Client: The target is Endonuclease I from a Paracoccaceae bacterium: MLEYTIEHKYHPDFIKIINNKVIYLEAKGRFWDYPEYSKYIWIRKVLPEECELVFLFSDPYAPMPAAKKRKDGTKRSHAEWAKKNNFRWFSRDNLPDSWKDATD

The starting minibinder is: SMSRAEIFSDLRMAGRNLVVIGQDIVEYIRLLVDKGEESSIDYIEDNLEDQEGTVDDVEDLLRKLRQ

Folding the sequences together gives this model.
């Protein structure tokens, strides 16, 4: 049996050093499909411990693709998905001022 | 109201979602069973919910085609 791998590379939109932590800030409008959002769970598994992936959502309350409809007919939002999966997230309205230079 | 072209495009996307969600479930099961990664249980459960949502989407799209 031969084992082989296919390499995938991740490049964040912005990199910021805050309190000796490397922050990978990923700016998102809406996720397109399941493969797009699921990849970030796999990317986090290979991040160094001093690195953190943080989302900047322009539409944090938009429904996730592929999410199951709840009893009230709604789907899980981008913000709810991030919170459940232990990703920090911000909108442009609540991004800390010290981080705003990183989005330039 | 969706056109048939829009329904077909959404069916293709849902079909891809079914496959990739299933592939992730298989990998999370391997991490749980082979490496004892207990956090994989939550990911398996979350992906089962996304798979259920994807199945619902396919059923809705097929229902629209039958109209």
């Amino acid at each position: 049996m031969l084992e082989y791998t296919i390499e995938h590379k991740y490049h964040p939109d912005f990199i910021k050093i805050i309190n000796n932590k490397v922050i990978y800030l990923e700016a998102k409008g809406r996720f397109w499909d399941y493969p797009e959002y699921s990849k970030y769970i796999w990317i986090r598994k290979v991040l160094p411990e001093e690195c953190e992936l943080v989302f900047l959502f322009s539409d944090p309350y938009a429904p996730m693709p592929a999410a199951k409809k709840r009893k009230d007919g709604t789907k899980r939002s981008h913000a709810e998905w991030a919170k459940k999966n232990n990703f920090r997230w911000f909108s442009r309205d609540n991004l800390p001022d010290s981080w705003k230079d990183a989005t330039d | 109201s969706m056109s048939r072209a829009e329904i077909f495009s959404d069916l293709r996307m849902a079909g891809r979602n079914l496959v990739v969600i299933g592939q992730d479930i298989v990998e999370y099961i391997r991490l749980l069973v082979d490496k004892g990664e207990e956090s994989s249980i939550d990911y398996i459960e979350d992906n089962l919910e996304d798979q259920e949502g994807t199945v619902d989407d396919v059923e809705d799209l097929l229902r629209k085609l039958r109209q």

Consultant: Every structure and binding outcome here is a computer prediction, not a measurement.

Client: Binder E27 rests against target W42, and loop residue E37 forms a salt bridge with target K45. Would E27L/E37R be preferred over the starting design?

Consultant: No, the start is predicted to bind better and remains the current lead. The mutant has no reliable docked structure. R37 may repel the lysine, though either substitution could be responsible.

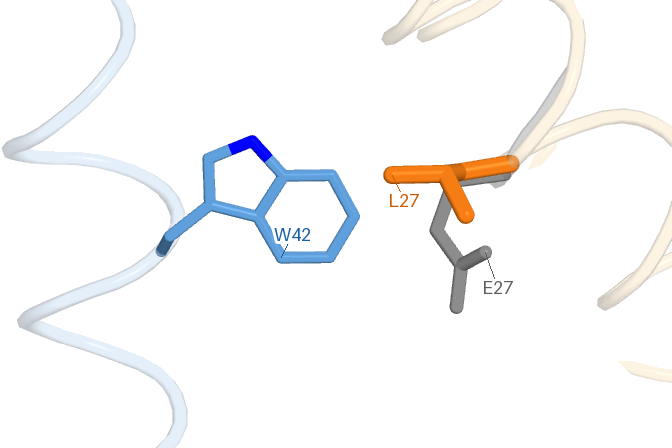
E27L beside target W42, with the old side chain gray, the new one orange and target residues blue. Here and below, any dashes link polar atoms that lie close in one sampled model; the discussion ignores those that don't recur across predictions.

Client: On helix 2, N47 hydrogen-bonds to target Y34 and lies against it. Would you keep N47Q or drop it?

Consultant: Either way; predicted binding hardly shifts, so the lead stays. The longer amide preserves both interactions, while target R76 switches its salt bridge from binder E49 to D46.

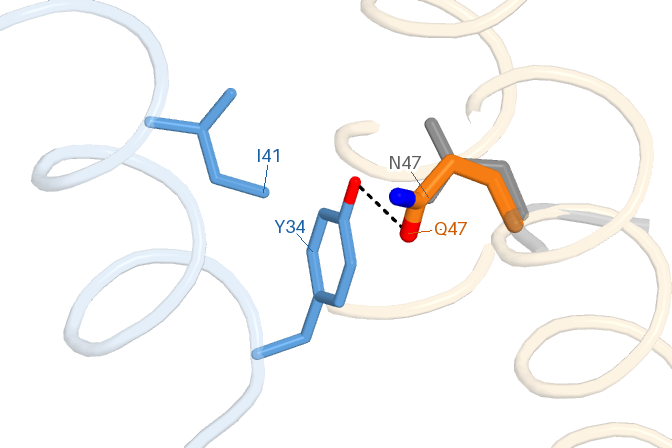
N47Q with target Y34 and I41.

Client: Y28, on helix 1, leans on target W42. Is Y28A predicted to bind less well than the current lead?

Consultant: Yes, weaker binding is predicted, with no dependable pose. A methyl group probably cannot replace an aromatic ring against the tryptophan.

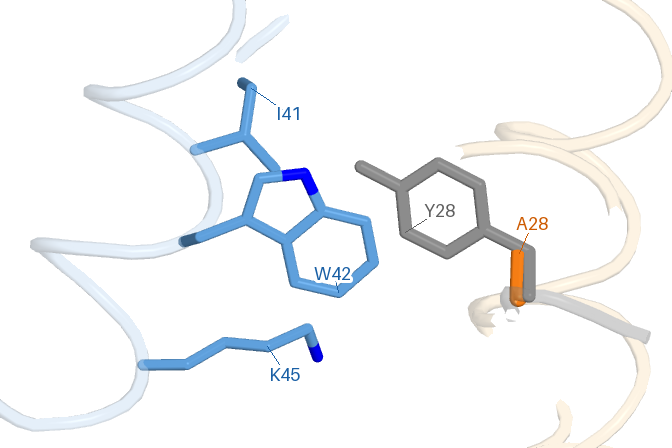
Y28A with target I41, W42 and K45.

Client: Besides that Y28 contact, D57 pairs with target K75. Is Y28D/D57E expected to keep, gain or lose binding?

Consultant: It is expected to lose binding, and its placement is uncertain. E57 retains the charge, so I suspect the missing ring again.

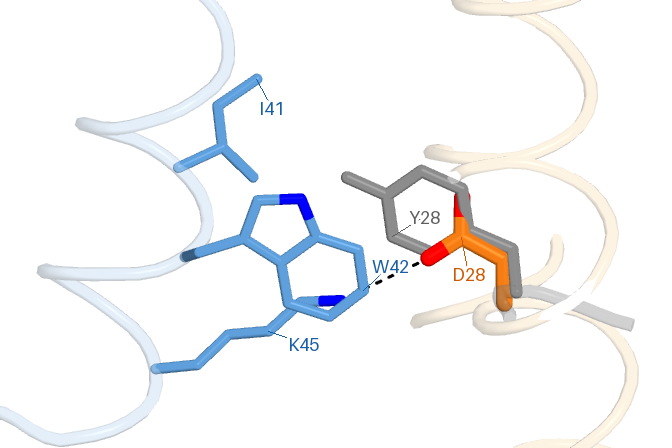
Y28D with target I41, W42 and K45.

Client: E27 and L31 both touch target W42. Suppose E27K/L31I were introduced. What would happen?

Consultant: Binding is predicted to weaken, and no clear pose emerges. Lysine near target K45 may be unwelcome, or isoleucine may fit the tryptophan poorly; the effects cannot be separated.

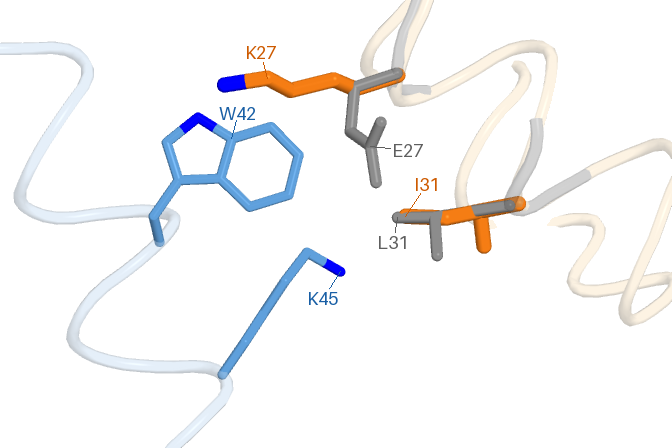
E27K/L31I with target W42 and K45.

Client: R16 forms a salt bridge with target D33 and contacts target P35. Would R16H be preferred over the current lead?

Consultant: No; neither is predicted to bind better, so the lead stands. H16 gives up the bridge and only grazes P35, suggesting that this charge pair is dispensable.

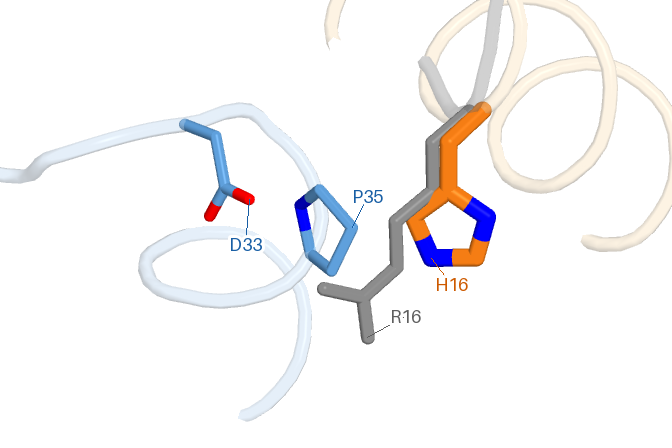
R16H with target D33 and P35.

Client: N17 and I21 both sit against target Y34. Keep N17V/I21D or drop it?

Consultant: Drop it; predicted binding suffers badly, and the docking is unresolved. Losing the amide could hurt, as could putting a charge where a hydrocarbon covers the ring.

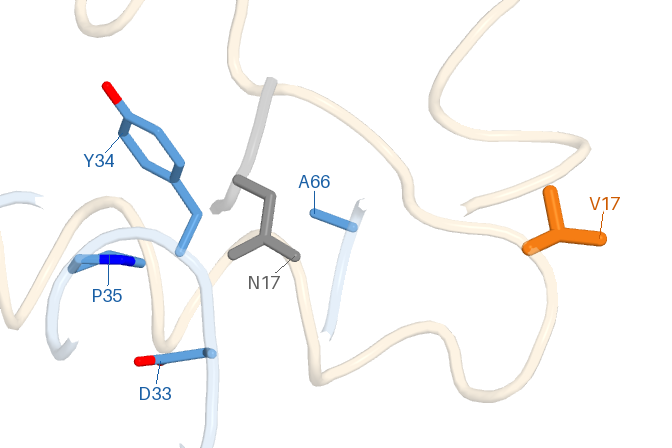
N17V, laid onto the earlier design's pose, with target D33, Y34 and P35.

Client: L31 meets target W42, and D57 bridges to target K75. Is L31A/D57E expected to bind less well than the current lead?

Consultant: Yes, its predicted binding is weaker, without a trustworthy pose. Alanine plausibly leaves the tryptophan less covered, but D57E, never tried alone, could contribute.

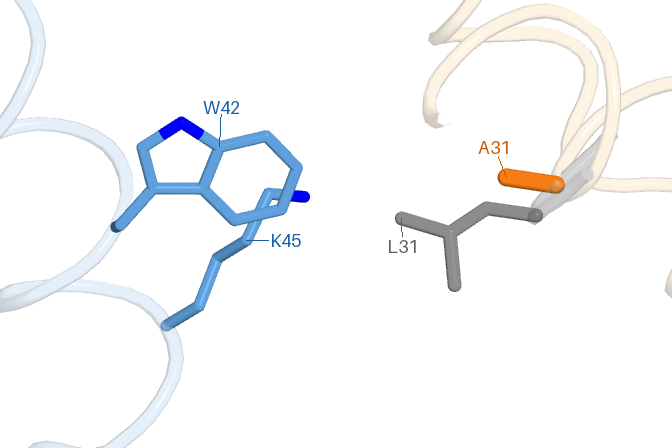
L31A with target W42 and K45.

Client: M13 lies against target W32 and D33, beside R16 and its bridge to D33. Is M13A/R16T expected to keep, gain or lose binding?

Consultant: A loss is predicted, with no settled pose. Since R16H is tolerated, shortening M13 is a reasonable suspect, although threonine may also suit the helix poorly.

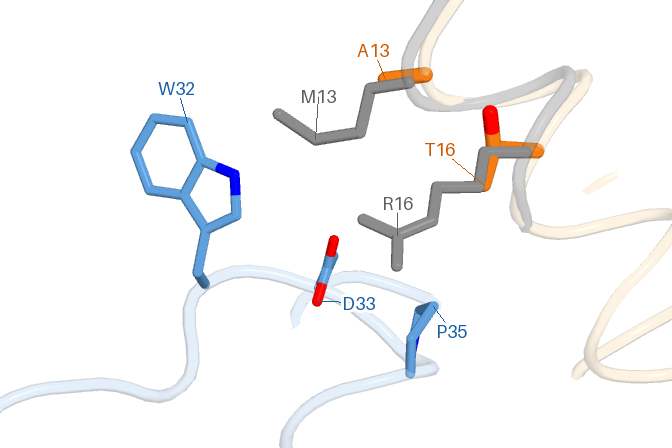
M13A/R16T with target W32, D33 and P35.

Client: Binder D42 has no consistent target contact, while Y43 touches target I41 and hydrogen-bonds to target R44. What would D42E/Y43R do?

Consultant: Binding is predicted to improve, making this the current lead. R43 still contacts I41 but hydrogen-bonds to target N85 instead. E42 finds no lasting partner, and binder N47 stops packing against target Y34. Arginine's long stem and polar tip may suit this spot, but neither substitution can take sole credit.

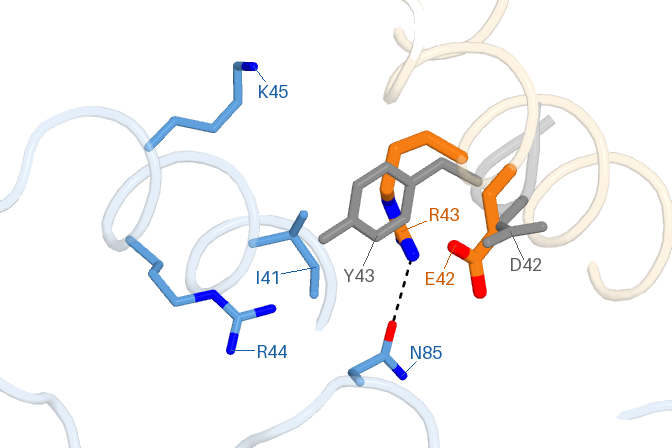
D42E/Y43R with target I41, R44 and N85.

Client: G53 just brushes target loop residues A66, A67 and K68, and T54 brushes A66. Would G53Y/T54L be preferred over the new lead?

Consultant: No, the lead is predicted to bind far better. The mutant cannot be placed with confidence; perhaps the loop passes too close for bulkier side chains.

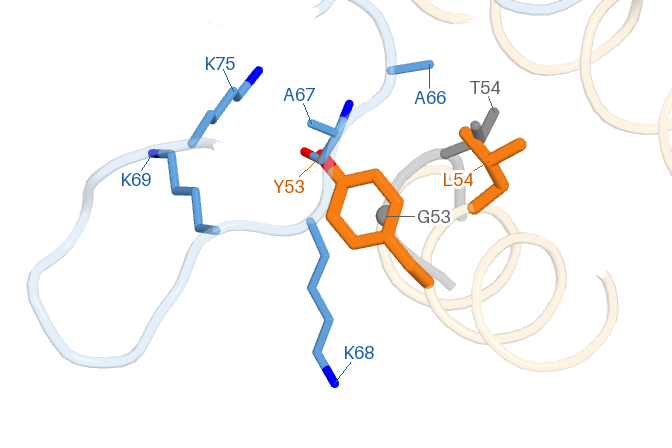
G53Y/T54L with target A66, A67 and K68.

Client: In this lead, R16 rests on target P35, and E52 lies along target K68, forming a salt bridge. Keep R16I/E52K or drop it?

Consultant: Drop it; computed binding falls sharply, leaving no credible pose. Facing lysine with lysine is the likelier cause, though I16 is not cleared.

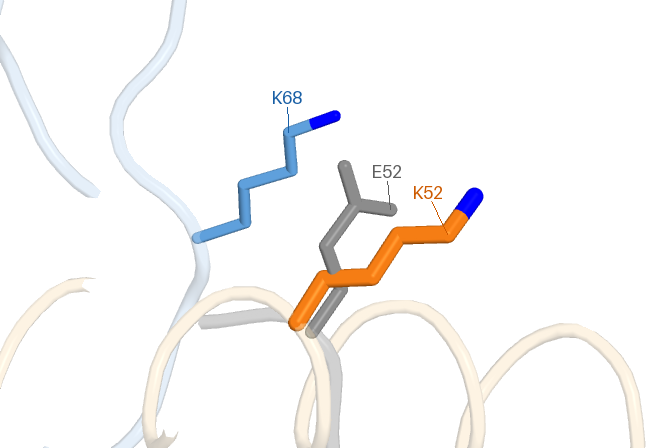
E52K with target K68.

Client: D24 packs against and hydrogen-bonds to target Y34 and W42. D50 touches Y34 and hydrogen-bonds to target Y37. Is weaker binding predicted for D24S/D50R?

Consultant: Yes, much weaker binding is expected, and the pose is undetermined. Serine may not reach both rings, and arginine may crowd the tyrosines or repel target R76.

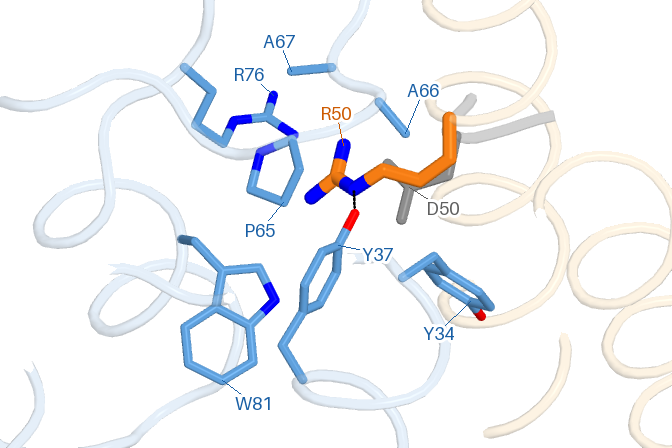
D50R with target Y34, Y37 and R76.

Client: Take D50 alone, with those same tyrosine contacts. Is D50E expected to keep, gain or lose binding?

Consultant: A large gain is expected, and it becomes the current lead. E50 keeps the Y37 hydrogen bond and now packs against both target Y34 and Y37. The extra methylene seems to improve the fit while preserving the carboxylate.

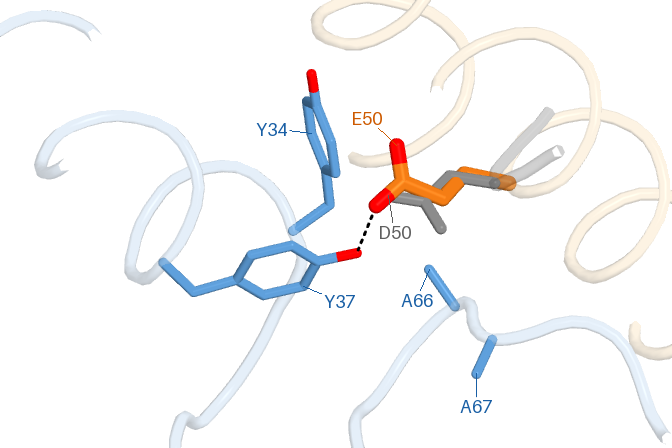
D50E with target Y34 and Y37.

Client: N17 now hydrogen-bonds to the backbone of target Y34 as well as touching that residue. Suppose N17D were introduced?

Consultant: Modelled binding weakens greatly. D17 still touches Y34, but loses the hydrogen bond and brings negative charge close to target D33. This position appears to favor the neutral amide.

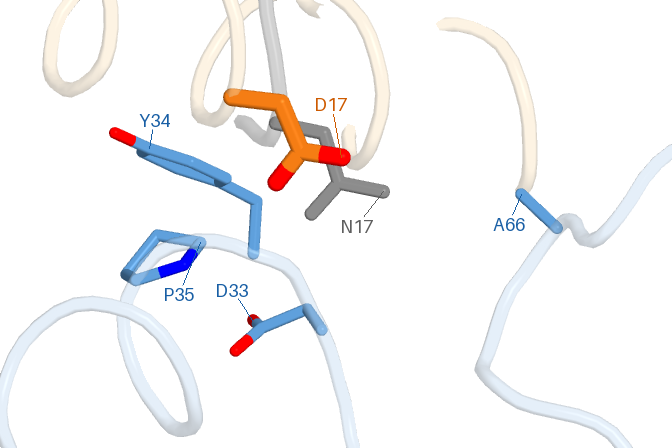
N17D with target D33 and Y34.

Client: D24 still packs and hydrogen-bonds with target Y34 and W42. Would D24E be preferred over the current lead?

Consultant: No, predicted binding is far worse. E24 keeps those contacts and even adds a hydrogen bond to target S38. However, binder E50 loses its packing against target Y37, and a salt bridge that the lead now makes between binder E42 and target K84 disappears. The extra length may nudge the binder out of position.

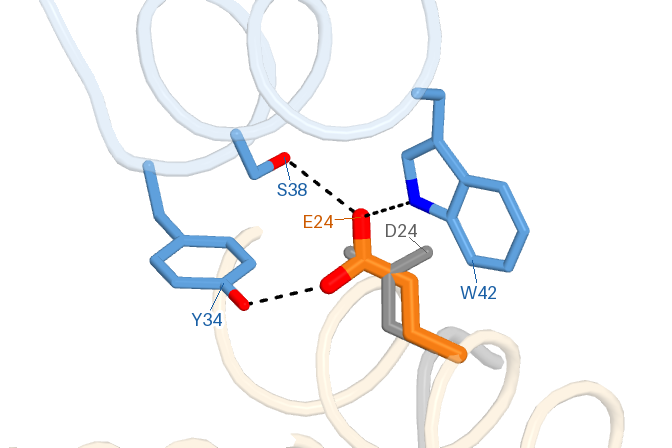
D24E with target Y34, S38 and W42.

Client: M13 still contacts target W32 and D33. Would you keep M13R or drop it?

Consultant: Keep it; predicted binding improves, so it becomes the current lead. R13 retains both contacts and adds a hydrogen bond to the W32 backbone. Its long stem presumably stands in for methionine, and its charge may suit the nearby D33.

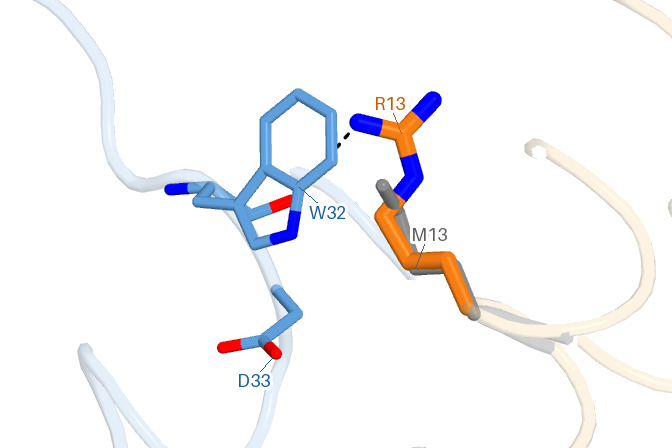
M13R with target W32 and D33.

Client: Which design is best overall?

Consultant: The one carrying M13R/D42E/Y43R/D50E, with a confidently modelled interface and far better predicted binding than the start: SMSRAEIFSDLRRAGRNLVVIGQDIVEYIRLLVDKGEESSIERIEDNLEEQEGTVDDVEDLLRKLRQ

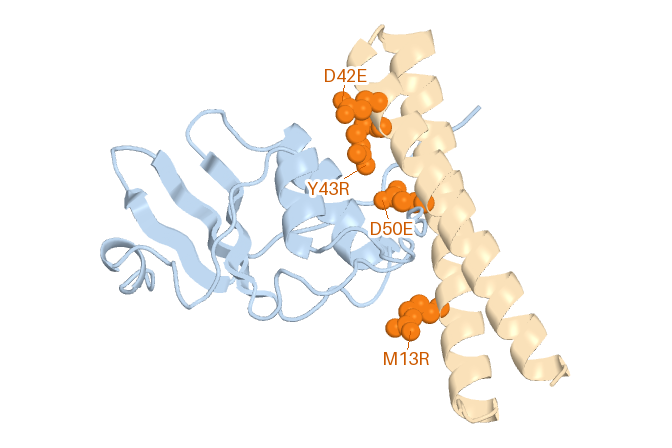
The final complex, with the target pale blue, the binder pale orange and side chains that differ from the start as orange spheres.

Client: What does this target want from a binder?

Consultant: The predictions favor a close fit around target Y34, Y37 and W42. On binder helix 1, that means a neutral amide at 17, a short aspartate at 24 and an aromatic ring at 28, with V20, I21 and L31 supplying nonpolar cover. Arginine at 13 reaches the target's W32 backbone, while position 16 tolerates histidine.

On helix 2, they favor the longer glutamate at 50, and E42 with R43 as a pair; either amide serves at 47. Binder acids at 37, 46, 49, 52 and 57 meet the target's lysines and R76, although their individual worth is untested.

The predictions argue against an acid at 17, glutamate at 24 and loss of the ring at 28. Less certainly, because these come from paired substitutions, they discourage bulk at 53 and 54, alanine at 13 or 31, and positive charges facing the target's basic residues.